Engineer: The target is ZapA, a bacterial cell division protein. Our nanobody meets it at a helix and the loop and strand residues just before it. Both chains are numbered sequentially, without an antibody numbering scheme.

Target: MPVARVEITINHRKYPVVCDDGQEGRVQELANFVDNRAQQISNAAPGSSDAIVMALTTLMVADELFEQKRQASAKNGDATPTAANDDLTDQAVEAVEYLTRRVAAIADSMEAP

Starting nanobody: QVQLQESGGGLVQAGGSLRLSCAASGSTSGIGYMGWYRQAPGKEREQVAGINSDGGTNYADSVKGRFTISRDNDTVYLQMNSLKPEDTAVYYCAAWQRSAEDYYKYFKYWGQGTQVTVSS

Structure prediction before any mutation:
Amino acid sequence: MPVARVEITINHRKYPVVCDDGQEGRVQELANFVDNRAQQISNAAPGSSDAIVMALTTLMVADELFEQKRQASAKNGDATPTAANDDLTDQAVEAVEYLTRRVAAIADSMEAP
Amino acid sequence: QVQLQESGGGLVQAGGSLRLSCAASGSTSGIGYMGWYRQAPGKEREQVAGINSDGGTNYADSVKGRFTISRDNDTVYLQMNSLKPEDTAVYYCAAWQRSAEDYYKYFKYWGQGTQVTVSS
């Protein structure tokens, strides 16, 4: 199977990725989507490590996926209002606050001898 | 069944500016990512910039801060400022279209290219 090499950028870091030939555009498209959210989270939480930023970005993307699935289901019945899914900045702040508490708790447990 | 047409290339002095355009025509439904690539003589084609249909962008380090990609539907633009002789190349537009029949299959299209020459 022919492969292609693509360099993606997420939160100012470059990553080499190998994909099937012809998939370069899809990989770049996904990377730009993720990078947009990672930059918003990084701006909302200056000084956070790359690992924390990417963890929060992953949760934000997963939340968007679950919300889209909920909205798709709601089109066939009564919908629960979705208040915060239109403002990525507010989502980034909320995600930073929530995951910062979770990551801090995990870090405390890992420092034990 | 997608055609890409670049325009806006030419000769410019170092420090100058050019704006490239690329219009997609034909059956353009499903085009998600579009981008600009360039190839100098004797070198491999390299990515310059790309843009999603929702506006997310990426840039090569060598052009970041000097070039700006933008998009209006299926027309993509590359504003090139502070041009350097090293930017001399044939610039190609590219587009990826997702197959309506297979979620993981993409069709890749290239334009004919437009020459950009930056004189010192």

What does the starting interface look like?

Analyst: The binder's Tyr33 and Trp96 cover the beginning of the target helix, while its Gln47, Asn52 and Asn58 form hydrogen bonds further along. CDR3 reaches the target's loop and Arg26, and framework Asp61 pairs with the target's Lys14. All structures and binding outcomes here are computed estimates, not measurements.

Engineer: Each design is compared with the best so far, the parent. Take I51Y, where CDR2's Ile51 only grazes the target's Asn32.

Analyst: Predicted affinity is far lower, and no reliable complex emerges. So slight a contact doesn't explain that, though a bulky ring might disturb CDR2 itself.

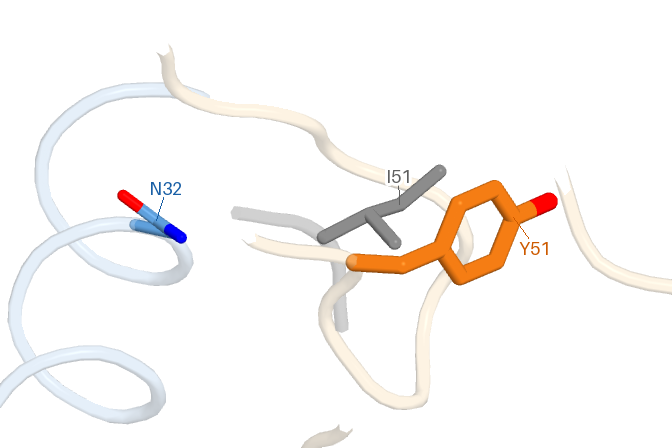
I51Y near the target's Asn32, with the old side chain gray, the new one orange and target residues blue. In every panel, a dashed line is a polar contact in that particular model; some don't hold up in repeat predictions, and the text doesn't count them.

Engineer: What about G50M+Y106H? CDR2's Gly50 brushes the target's Asn32, and CDR3's Tyr106 rests against its Arg26.

Analyst: The pair is predicted to be strongly deleterious, leaving the binding mode uncertain. Methionine may not fit where glycine sat, or histidine may replace tyrosine poorly.

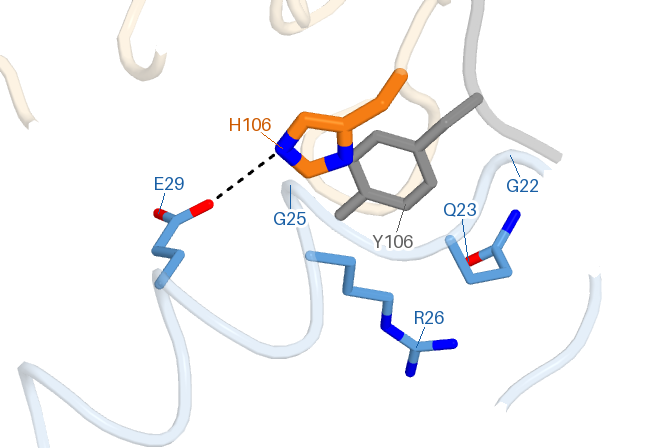
Y106H with the target's Gly22, Gln23, Gly25, Arg26 and Glu29.

Engineer: Consider Y33S+G56S+Y104L. CDR1's Tyr33 covers the target's Gly25, Gln28 and Glu29, and Gly56 makes a backbone hydrogen bond to its Asn32. Tyr104 bonds through its backbone to the target's Gln23 and leans on Arg26.

Analyst: This comes out far behind in the prediction, without a dependable placement. Losing Tyr33's broad ring is a plausible cause, but the mutations aren't separated.

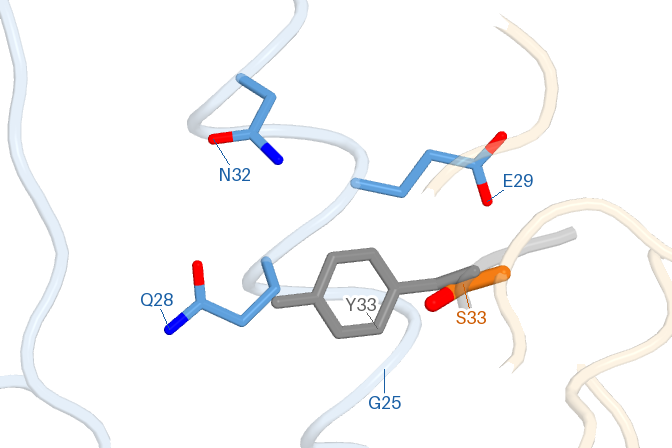
Y33S with the target's Gly25, Gln28, Glu29 and Asn32.

Engineer: And W96T? That CDR3 tryptophan lies against the target's Glu24 and Gly25.

Analyst: It is predicted to be very harmful, and the nanobody finds no clear seat. Glycine leaves the helix backbone exposed for a flat ring to cover, and threonine is probably too small for that.

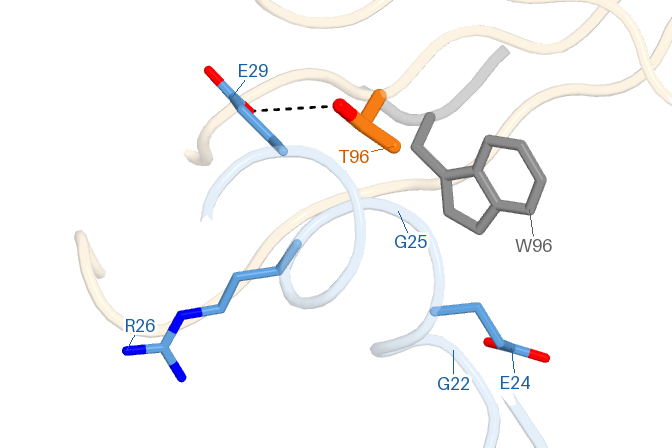
W96T with the target's Gly22, Glu24, Gly25, Arg26 and Glu29.

Engineer: How does K105F fare? CDR3's Lys105 hardly reaches the target's Gln23.

Analyst: Predicted affinity is higher, so this becomes the parent. Phe105 sits against Gln23, and the binder's Tyr106 gains hydrogen bonds to Gln23, through its backbone, and to Glu29. Its Tyr104 loses the bond to Gln23, and its Lys108 loses a salt bridge to Asp21. The gain may reflect CDR3 settling differently as much as the ring itself.

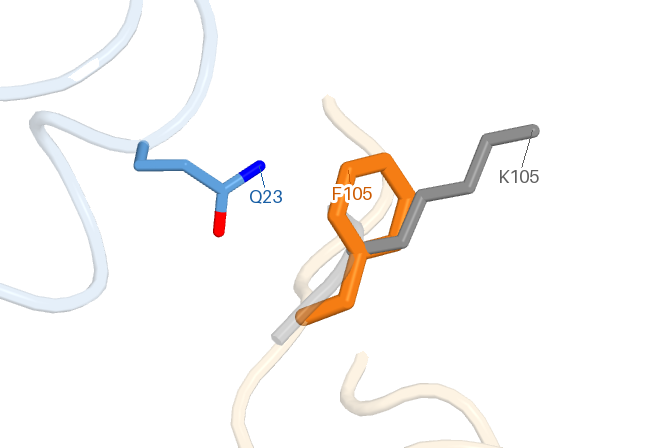
K105F beside the target's Gln23.

Engineer: Then Y106G. Besides those hydrogen bonds, Tyr106 lies along the target's Arg26 and Glu29.

Analyst: Predicted affinity drops sharply, with no trustworthy complex. Glycine gives up every side-chain contact and probably loosens the loop too.

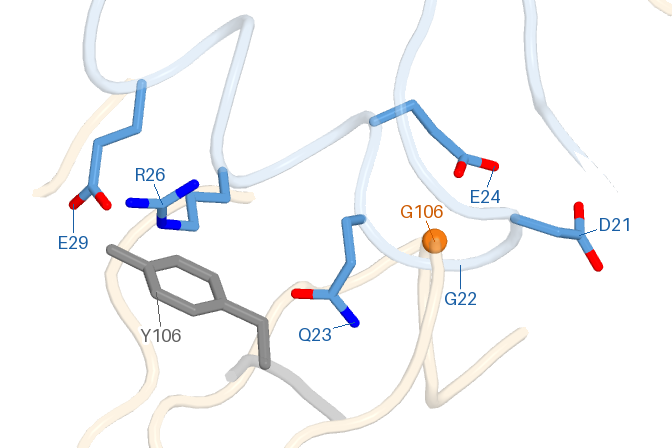
Y106G laid onto the parent's pose, with the target's Asp21 through Glu24, Arg26 and Glu29.

Engineer: What happens with Y33N+N52S+Y59I? Tyr33 covers the helix as before. CDR2's Asn52 nestles against the target's Glu29 and Asn32, hydrogen bonding to the former's backbone and to the latter. Tyr59 has no consistent contact.

Analyst: The design falls far behind in the prediction, and its placement is unresolved. Shortening both Tyr33 and Asn52 could strip much of the grip on the helix, though no single mutation can be blamed.

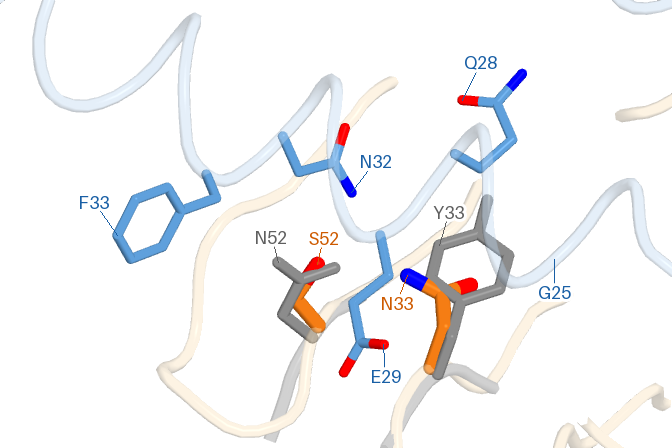
Y33N+N52S laid onto the parent's pose, with the target's Gly25, Gln28, Glu29, Asn32 and Phe33.

Engineer: Take T57Q+K108R. CDR2's Thr57 skims the target's Asn32, and CDR3's Lys108 forms a salt bridge with its Glu24.

Analyst: Together they are predicted to be beneficial, and both carry forward into the parent. Gln57 still only skims Asn32, while Arg108 bridges Asp21 and Glu24 and rests against Gly22 and Glu24. Arginine's broad charged end suits neighboring carboxylates, making it the likelier contributor, although it isn't tested alone.

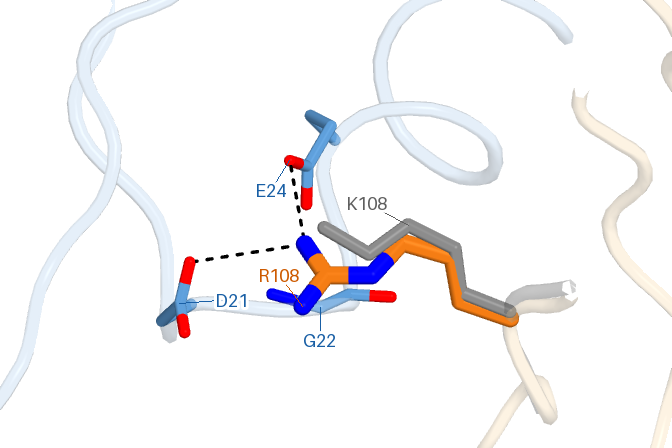
K108R with the target's Asp21, Gly22 and Glu24.

Engineer: How about G56S+Q57T+F105R? In this parent, Gly56 and Gln57 are both at the fringe of the target's Asn32, and Phe105 sits against its Gln23.

Analyst: The combination is predicted to be neutral, so the parent stays. Ser56 makes fuller contact with Asn32, Thr57 remains marginal, and Arg105 scarcely meets Gln23. Small gains and losses may cancel.

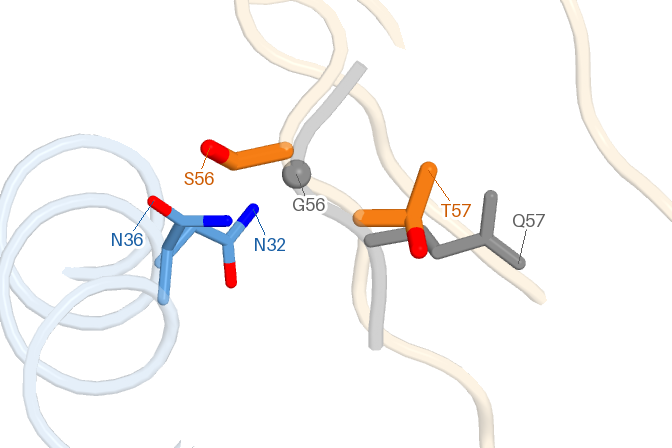
G56S+Q57T near the target's Asn32 and Asn36.

Engineer: And F105R alone, replacing that ring beside the target's Gln23?

Analyst: Predicted affinity is about unchanged. Arg105 makes only a glancing contact with Gln23, so close packing there appears dispensable in this parent.

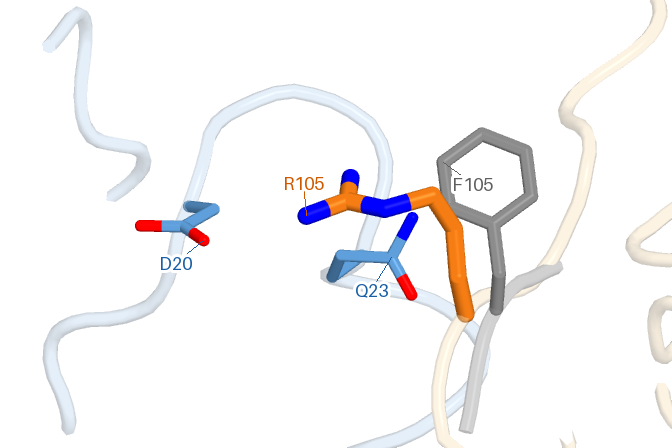
F105R with the target's Asp20 and Gln23.

Engineer: What does Y106D do? Tyr106 still contacts the target's Arg26 and hydrogen bonds to its Gln23 and Glu29.

Analyst: It is predicted to be harmless but no improvement, and isn't kept. Asp106 retains the backbone bond to Gln23 and the contact with Arg26, now adding a salt bridge to that arginine. It also puts negative charge near Glu29, which may offset the attraction.

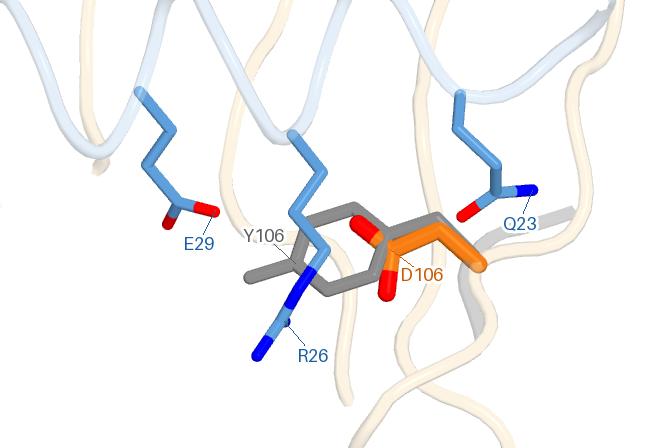
Y106D with the target's Gln23, Arg26 and Glu29.

Engineer: Consider Y104Q. By now Tyr104 only brushes the target's Gln23 and Arg26.

Analyst: It comes out level in the prediction, leaving the parent in place. Gln104 lies against Arg26 and hydrogen bonds to it through the binder's backbone. That bond needs no particular side chain, and the ring seems to matter little.

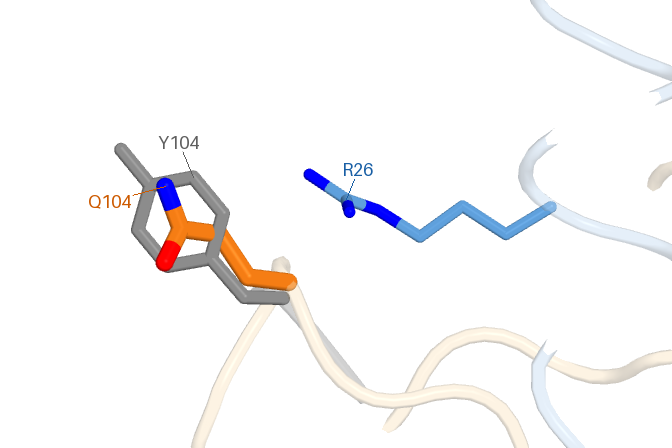
Y104Q beside the target's Arg26.

Engineer: Then Y33H+N52K+Y104K. Tyr33 covers the target's Gly25, Gln28 and Glu29, Asn52 bonds to its Glu29 and Asn32, and Tyr104 is peripheral.

Analyst: These are predicted to be highly deleterious, and no convincing complex forms. Lysine could in principle pair with Glu29, but probably cannot reproduce Asn52's short-range hydrogen bonds. The other mutations may contribute too.

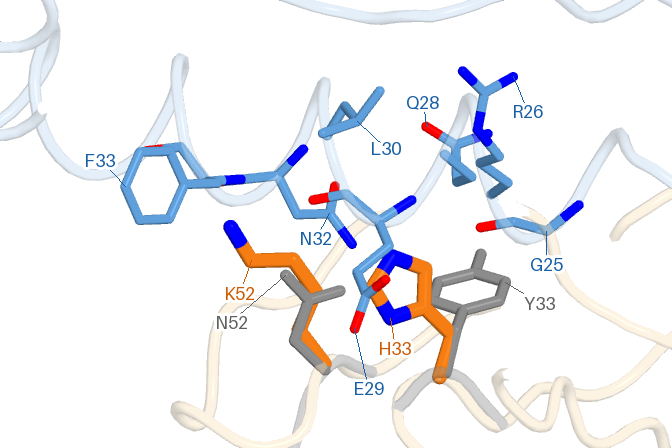
Y33H+N52K laid onto the parent's pose, with the target's Gly25, Arg26, Gln28, Glu29, Leu30, Asn32 and Phe33.

Engineer: What about Y106I, replacing the tyrosine that engages the target's Gln23, Arg26 and Glu29?

Analyst: Predicted affinity is much lower, with the binding mode in doubt. Tyrosine and aspartate each offer a polar partner to one of the charged residues here. Isoleucine, like glycine, offers none, which may explain why both fare poorly.

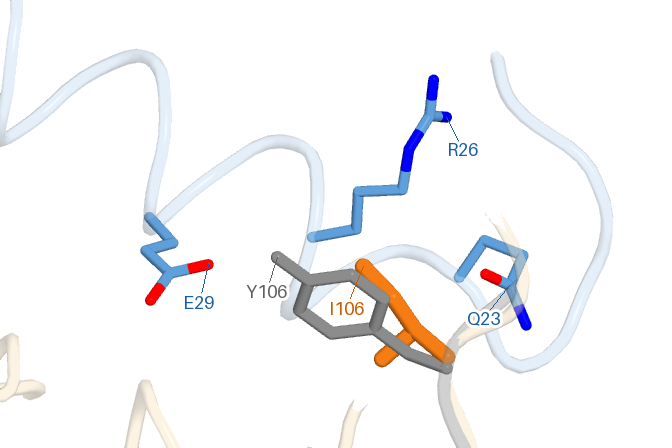
Y106I laid onto the parent's pose, with the target's Gln23, Arg26 and Glu29.

Engineer: Take Y33W+N52R+R108I. Tyr33 and Asn52 hold the helix around the target's Glu29, and Arg108 bridges its Asp21 and Glu24.

Analyst: The set is predicted to be severely harmful, yielding no credible arrangement. Isoleucine cannot form those salt bridges, and the larger residues at 33 and 52 may crowd the helix. Their shares are unknown.

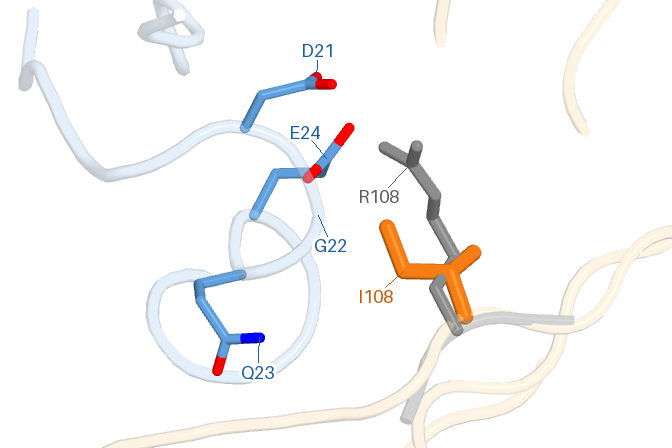
R108I laid onto the parent's pose, with the target's Asp21, Gly22, Gln23 and Glu24.

Engineer: And Y33S+N52R+Y106A? All three original residues contact the target's Glu29, with Tyr33 also reaching Gly25 and Gln28, Asn52 reaching Asn32, and Tyr106 reaching Gln23 and Arg26.

Analyst: It lands well behind in the prediction, lacking a reliable position on the target. Removing both rings while lengthening residue 52 probably dismantles the fit around Glu29.

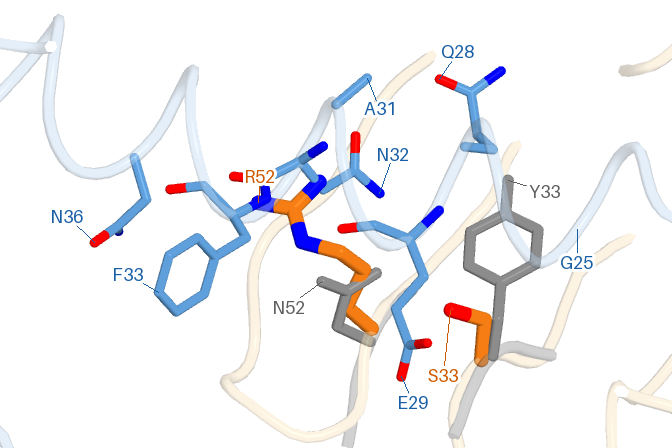
Y33S+N52R laid onto the parent's pose, with the target's Gly25, Gln28, Glu29, Ala31, Asn32, Phe33 and Asn36.

Engineer: How does G56I+Y104F+R108K fare? Gly56 grazes the target's Asn32, Tyr104 grazes its Gln23 and Arg26, and Arg108 pairs with Asp21 and Glu24.

Analyst: Predicted affinity is far lower. Ile56 contacts Asn32 and Asn36, and Phe104 makes a backbone bond to Arg26, but Lys108 keeps only the Glu24 bridge. The lost arginine contacts may matter, as may strain from a branched residue replacing a loop glycine. The contacts alone don't account for so large a drop.

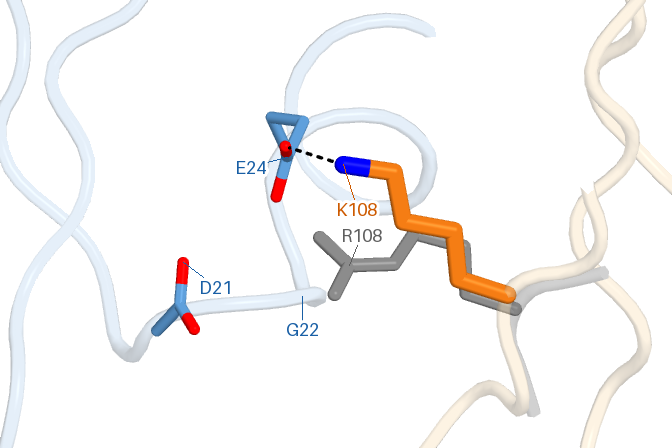
R108K with the target's Asp21, Gly22 and Glu24.

Engineer: What about G56S+F105R+Y106D? Gly56 is marginal at the target's Asn32, Phe105 sits against its Gln23, and Tyr106 engages Gln23, Arg26 and Glu29.

Analyst: This is predicted to be helpful and becomes the parent. Ser56 rests against Asn32, and Arg105 lightly touches Asp20 and Gln23. Asp106 keeps the backbone bond to Gln23 and forms a salt bridge with Arg26, though it remains near Glu29. F105R and Y106D were each neutral alone in the predictions, as was G56S in another combination, so the gain may depend on their acting together.

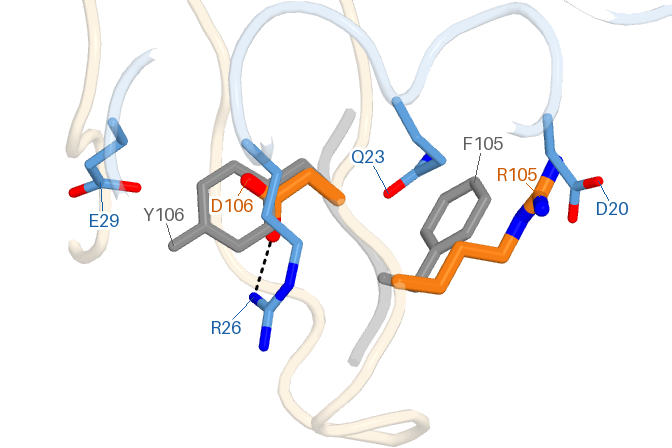
F105R+Y106D with the target's Asp20, Gln23, Arg26 and Glu29.

Engineer: Which design is best overall?

Analyst: That last one, which carries G56S+T57Q+K105R+Y106D+K108R relative to the start. Its predicted affinity is far higher than the starting design's, and its interface is modelled with confidence.

Final nanobody: QVQLQESGGGLVQAGGSLRLSCAASGSTSGIGYMGWYRQAPGKEREQVAGINSDGSQNYADSVKGRFTISRDNDTVYLQMNSLKPEDTAVYYCAAWQRSAEDYYRDFRYWGQGTQVTVSS

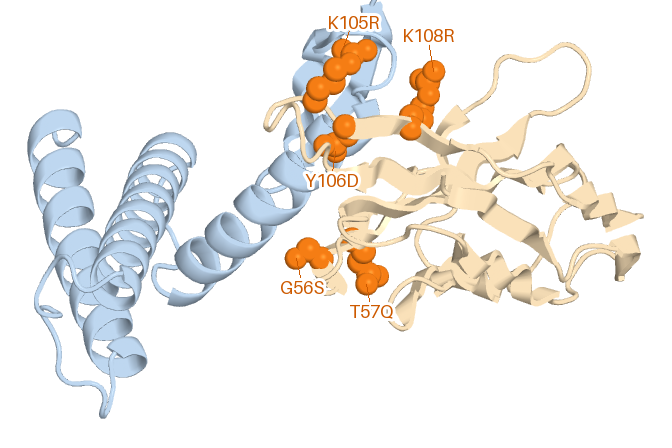
The whole final complex, with the target pale blue, the binder pale orange and side chains that differ from the start as orange spheres.

Engineer: So what does this target want from a binder?

Analyst: The predictions favor aromatic cover around the target's Gly25, from the binder's Trp96 and Tyr33, and compact amides at 47, 52 and 58 to hydrogen bond along Gln28, Glu29 and Asn32. The case for Trp96 is direct, whereas Tyr33 and Asn52 only ever change alongside other residues.

Around that core they favor matched charges. The binder's Arg108 meets Asp21 and Glu24, its Asp61 meets Lys14, and its Arg98 meets Glu29, despite lying near Arg26. Position 106 suits tyrosine or aspartate, each able to make a polar contact at Arg26 or Glu29. Positions 104 and 105 are more forgiving, and serine fits at 56.

They argue against shrinking Trp96 to threonine, putting tyrosine at 51, placing glycine or isoleucine at 106, and replacing Tyr33 and Asn52 together.